Student: The target is PTS sugar transporter subunit IIB from Bacillales: MKTILVVCSSGLGTSLMIRLHLTSILQEIGLKAHVEQSDSSSIDLYNADLIIGARQIVAALDIAPDIERIALDSLTDKEHLRERLLASSWFQQGMGNGVDNP

The starting minibinder is: PSLFELYSNFVKAVEELLNILFEAKNGGNVEDLEERLEKIERWAYYLFDEFEEYQRLYGNEDPEIVRAIEINKKEIKSLIKEAREEIKELKRSQ

Predicted complex (target, then binder):
Amino acid sequence: MKTILVVCSSGLGTSLMIRLHLTSILQEIGLKAHVEQSDSSSIDLYNADLIIGARQIVAALDIAPDIERIALDSLTDKEHLRERLLASSWFQQGMGNGVDNP
Amino acid sequence: PSLFELYSNFVKAVEELLNILFEAKNGGNVEDLEERLEKIERWAYYLFDEFEEYQRLYGNEDPEIVRAIEINKKEIKSLIKEAREEIKELKRSQ
């Protein structure tokens, strides 16, 4: 199962918004993933397949270039998150592997 | 407003404060940043009052969202102080 890491500024009070939207979107599209959260200094503690966060935070991360990132321009816009997720390589690879059958 | 709508507004306030802080550290326009900080600080105090009234009327209906708002409230207060100092430093450098 793939791991999605939500990266936030300190405090982590905004991460719940992203996680609520992300969990809802994953259910709607029939994909399963481990959703974790971290501040930017602890990212190396995770084996993330996809990193999601605010553009300013994600753009500044010093991580392996092969780990896919989604830079959000809005933390509260569910449709923005959905559009970025659906356009990601993570989603396209997941379409064949993770979709629940009814 | 619903608790979720209130939480969404707290997140938007954090987001704007992070934008102000980023621009202050990267040579933004001082007058624009001062005006935006004044507006967001006023809105933050309004949100704090809305949250207190919500809790008085409805209590702890959704404790996970309530906790996230409480965390955001603390972060907003800290970010306002940080943004004010960064704008002050930007102003000195000009």

Tutor: All structures and binding outcomes here are predictions, with no measurements behind them.

Student: Binder K12 rests against target T76, and binder E75 hydrogen-bonds to target S9. After K12L and E75A, how well does it bind?

Tutor: Probably less well than before. Leucine keeps the T76 contact, while alanine meets target L12. Leaving S9 unpartnered may hurt, but neither edit is isolated.

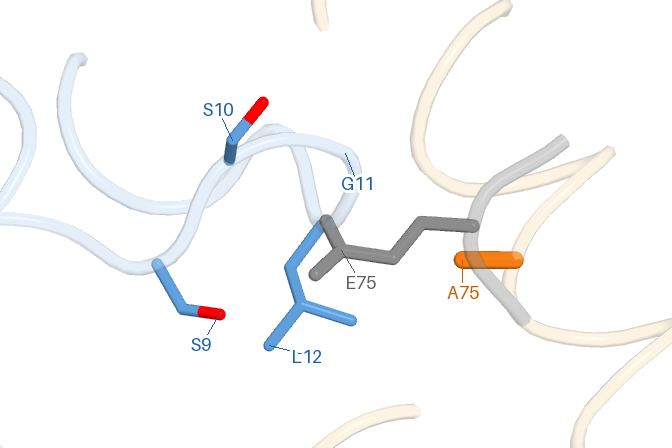
E75A beside target S9 through L12, with the old side chain gray, the new orange and the target blue. Only one of the repeated predictions is pictured each time, with dashes for its possible hydrogen bonds; the description keeps to bonds found in a majority of the models.

Student: Binder Y7 hydrogen-bonds to the target backbone at G13 and M17, as binder E15 does at L75. Binder A68 touches target L16. Weaker or stronger with Y7E, E15K, A68L and E75L?

Tutor: Much weaker, by prediction. No reliable placement emerges, perhaps because several hydrogen-bonding groups change together.

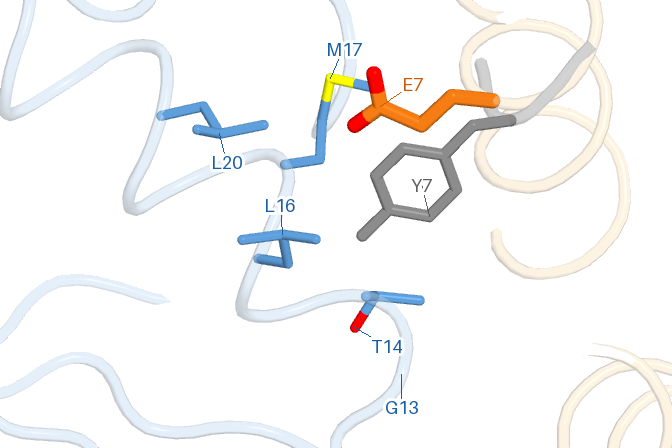
Y7E overlaid on the earlier pose, near target G13, L16 and M17.

Student: At those same positions, do Y7F, E15R, A68L and E75A improve binding?

Tutor: No, predicted binding is far worse, and the pose is again uncertain. Phenylalanine lacks tyrosine's hydroxyl, one possible cause among several.

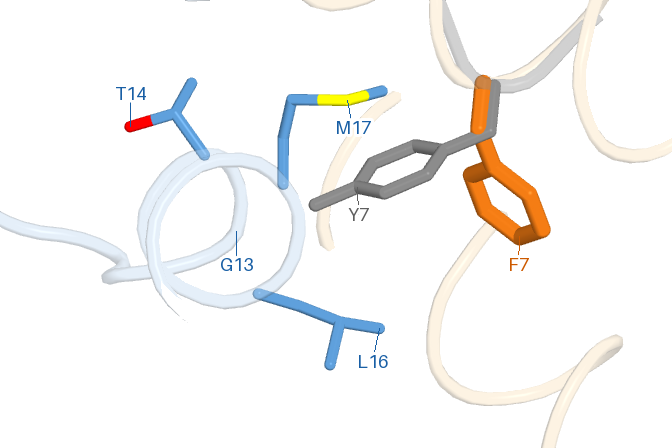
Y7F overlaid on the earlier pose, near target G13 and M17.

Student: Binder L79 has no consistent target contact. Would L79K improve, impair or maintain binding?

Tutor: It likely improves it, and this becomes the working design. Lysine only grazes target S9, but may suit that polar neighborhood better than leucine.

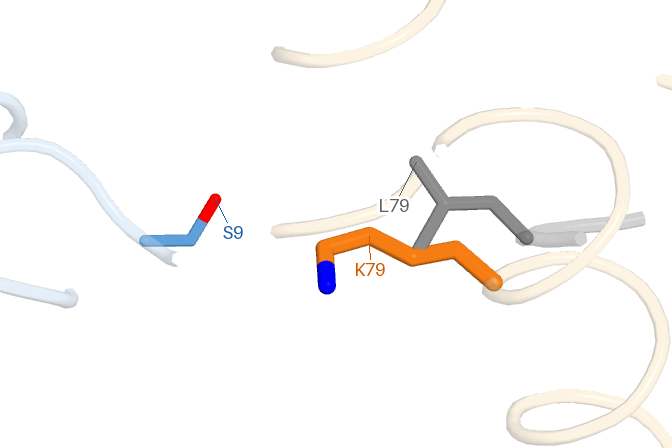
L79K beside target S9.

Student: Binder F4 touches target M17, binder I65 grazes target L16, and binder N72 bonds to target T14's backbone. How does binding shift with F4Y, E15Q, I65L and N72Q?

Tutor: Sharply downward, in the model. Hydrogen bonds form to target H21 and D73, but the T14 bond goes, and binder V11 and A68 lose packing against target T14 and L16. No single culprit stands out.

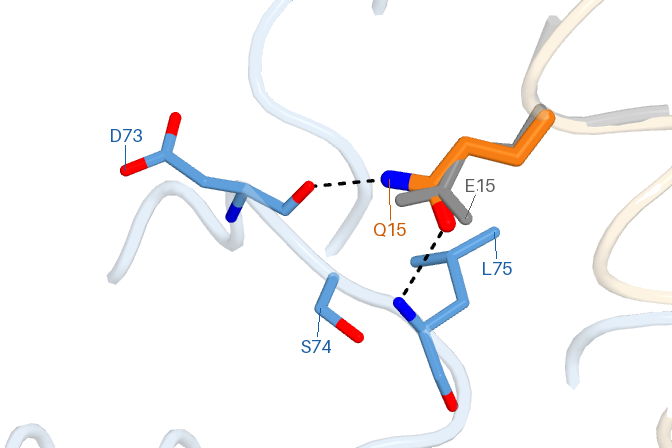
E15Q beside target D73, S74 and L75.

Student: I'm considering ordering K12Y, replacing the lysine against target T76. Does it bind better or worse than the working design?

Tutor: Worse; predicted binding drops. Tyrosine hardly reaches T76, suggesting the flexible lysine fits there better.

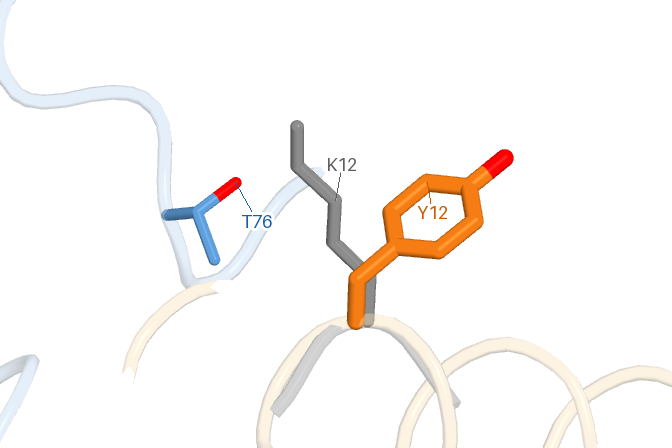
K12Y beside target T76.

Student: Binder V14 and A68 meet target T14 and L16, respectively. How well does it bind after V14A and A68L?

Tutor: Probably far less well, with no dependable pose. Alanine may leave a gap, or leucine may crowd L16.

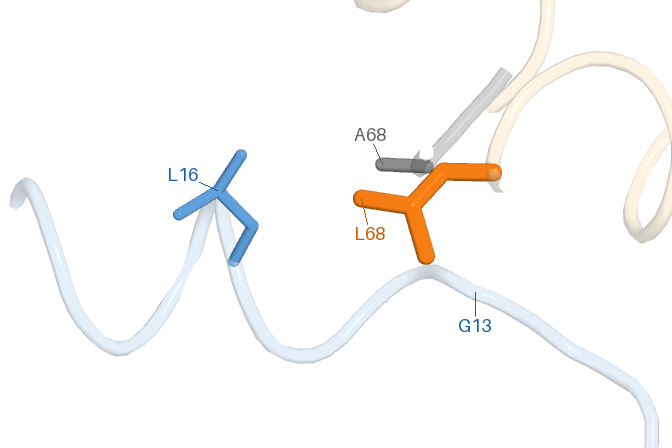
A68L beside target G13 and L16.

Student: Binder S8 skims target M17 and T76, and binder F22 lies against target Q56. Weaker or stronger with S8P and F22Y?

Tutor: Weaker, as modelled. Tyrosine retains Q56 and proline meets M17, but binder F4 loses M17. Proline may distort the binder's first helix.

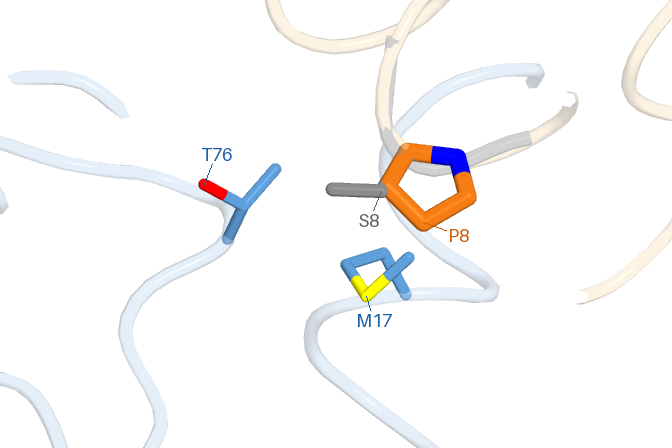
S8P beside target M17 and T76.

Student: Binder N19 hydrogen-bonds to target Q56, while binder N72 contacts target G13 and T14. Do N19D and N72T improve binding?

Tutor: Yes, by prediction, and both carry forward. Aspartate keeps the Q56 bond and adds a salt bridge to target R55, while threonine only brushes G13 and T14. Binder E15 gains a bond to target T76's backbone, and binder L18 settles against Q56. Together these gains may outweigh the loss.

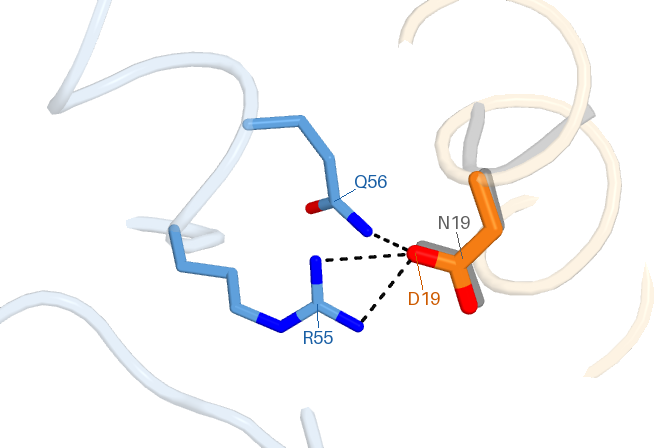
N19D beside target R55 and Q56.

Student: Binder E15 now bonds to the target backbone at L75 and T76, and binder I71 touches target G13. What is your estimate for E15L with I71T?

Tutor: It likely impairs binding. Threonine contacts target G11 and G13. Leucine still touches L75, but its side chain cannot hydrogen-bond, a plausible cost.

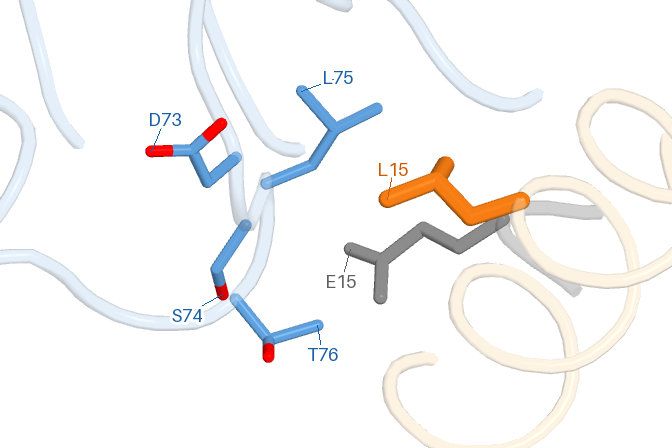
E15L beside target D73 through T76.

Student: Binder F4 leans on target M17, and binder K79 grazes target S9. How does binding shift, if at all, with F4D and K79L?

Tutor: It is predicted to shift downward. Neither replacement holds a target contact. This undoes the helpful lysine edit, and aspartate probably suits nonpolar M17 poorly.

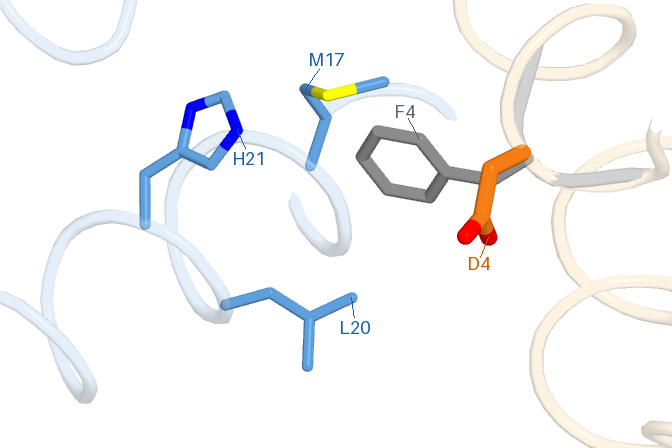
F4D near target M17, L20 and H21.

Student: Binder V11 nestles among target T14, M17, L75 and T76. Would V11W with F4S, E15L and E75Y, which also alter the M17, backbone and S9 contacts, bind better or worse?

Tutor: Far worse, by prediction, with no trustworthy pose. Tryptophan may overfill valine's niche, though four edits obscure the cause.

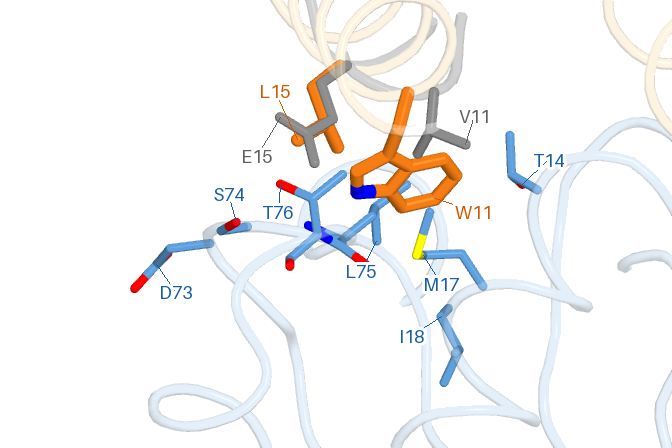
V11W and E15L overlaid on the earlier pose, near target T14, M17, L75 and T76.

Student: Binder Y7 and A68 both touch target L16, and Y7 also bonds to the target backbone. How well does it bind after Y7S and A68Q?

Tutor: Probably much less well, and its placement is unresolved. Serine may be too short for those bonds, or glutamine too large beside L16.

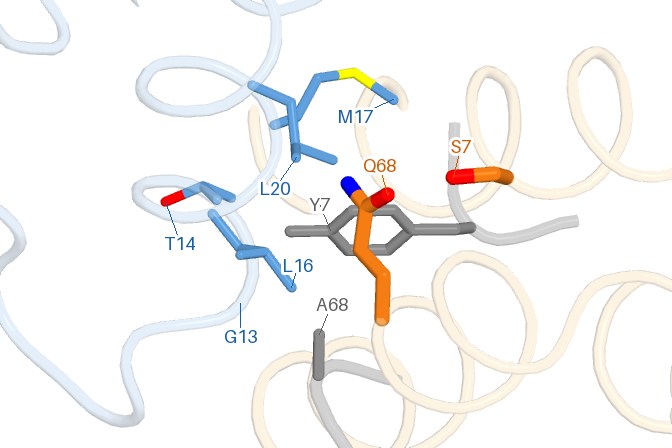
Y7S and A68Q near target G13, L16 and M17.

Student: Weaker or stronger with S8T, where serine lightly touches target M17 and T76?

Tutor: Neither, in the model, so serine stays. Threonine sits more snugly against T76, apparently to little effect.

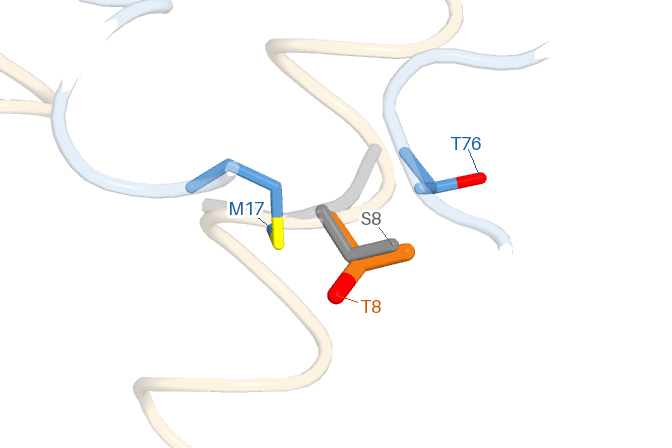
S8T beside target M17 and T76.

Student: Binder L18 rests against target Q56 and I57. Does L18Q improve binding?

Tutor: No, it makes predicted binding worse. Glutamine only skims target S9 and Q56, and the bridge to target R55 and bond to target T76 disappear. Leucine's packing may hold its polar neighbors in position.

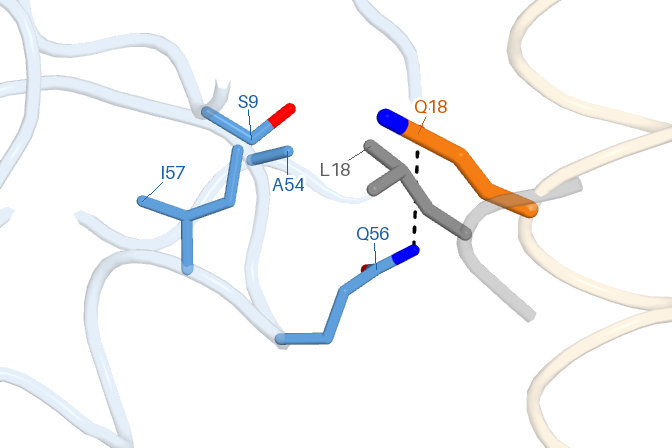
L18Q near target S9, Q56 and I57.

Student: Binder D19 pairs with target R55, and both it and binder F22 contact target Q56. Would D19N with F22W improve, impair or maintain binding?

Tutor: It likely maintains it, and the working design stands. Both Q56 contacts survive without the salt bridge. Either that bridge adds little or tryptophan compensates.

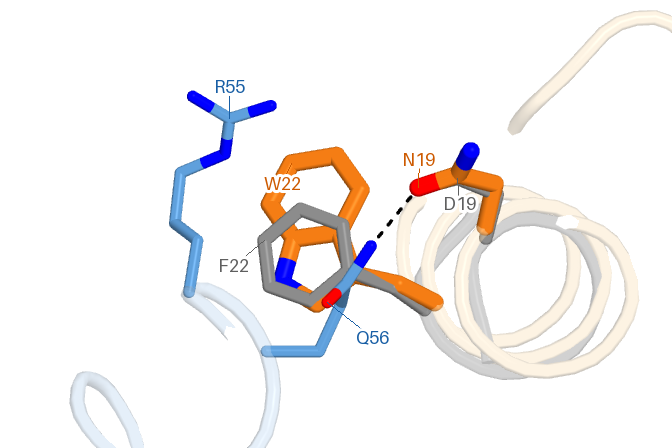
D19N and F22W beside target R55 and Q56.

Student: How does binding shift with V11S, at the valine surrounded by target T14, M17, L75 and T76?

Tutor: Steeply downward, as computed. Serine scarcely reaches those four, and binder E15 loses its L75 packing and T76 bond. This niche seems to need nonpolar filling.

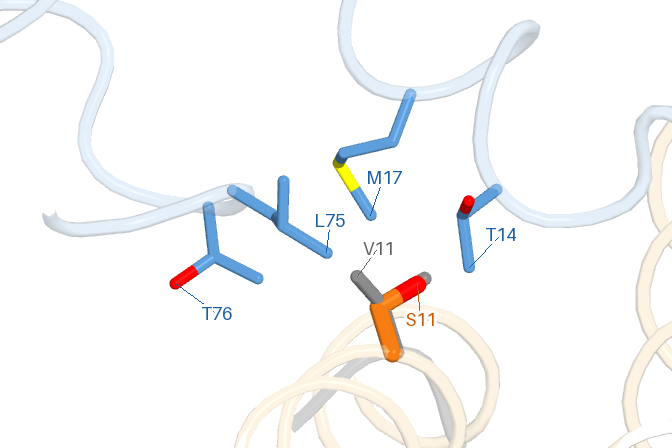
V11S among target T14, M17, L75 and T76.

Student: Binder F4, E15, I71 and E75 contact target M17, S74 through T76, G13 and S9, respectively. If I order F4M, E15N, I71A and E75D together, should I expect better or worse binding?

Tutor: Better; predicted binding improves, and all four are kept. Methionine touches target M17 and L20, and asparagine bonds to the target backbone at D73 and L75. Alanine and aspartate only graze target G13 and S10, while binder Y7 gains packing against G13. Shorter side chains may allow closer seating, but no edit earns separate credit.

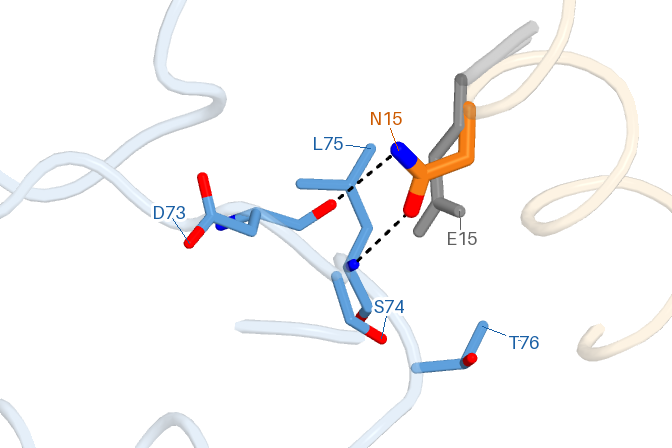
E15N beside target D73 through T76.

Student: Which design is best overall?

Tutor: That one, predicted to bind far better than the start, with a confidently modelled interface. It carries F4M, E15N, N19D, I71A, N72T, E75D and L79K: PSLMELYSNFVKAVNELLDILFEAKNGGNVEDLEERLEKIERWAYYLFDEFEEYQRLYGNEDPEIVRAIEATKKDIKSKIKEAREEIKELKRSQ

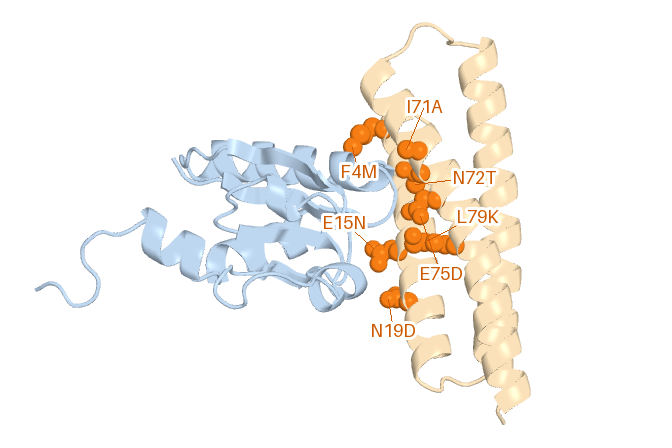
The final complex, target pale blue and binder pale orange, with side chains changed from the start as orange spheres.

Student: What does this target want from a binder?

Tutor: On the binder's first helix, the predictions favor compact, nonpolar V11 in the niche by target M17 and L75, and nonpolar L18 against target Q56. Single edits support both, along with K12 against target T76.

Combined edits suggest that binder position 4 should be hydrophobic, 7 a tyrosine that both packs and hydrogen-bonds, and 15 a polar residue such as asparagine that reaches the target backbone. Binder V14 covers target T14, and binder D19 and F22 engage target Q56, though the bridge to target R55 may be dispensable.

On the third helix, the favored design has small A68 against target L16, E64 pairing with target R19, and K79 hydrogen-bonding to target S9.

The predictions discourage polar replacements at binder positions 11 and 18. Less certainly, they discourage bulk at 11 or 68, proline at 8, replacing tyrosine at 7, and leucine or positive charge at 15.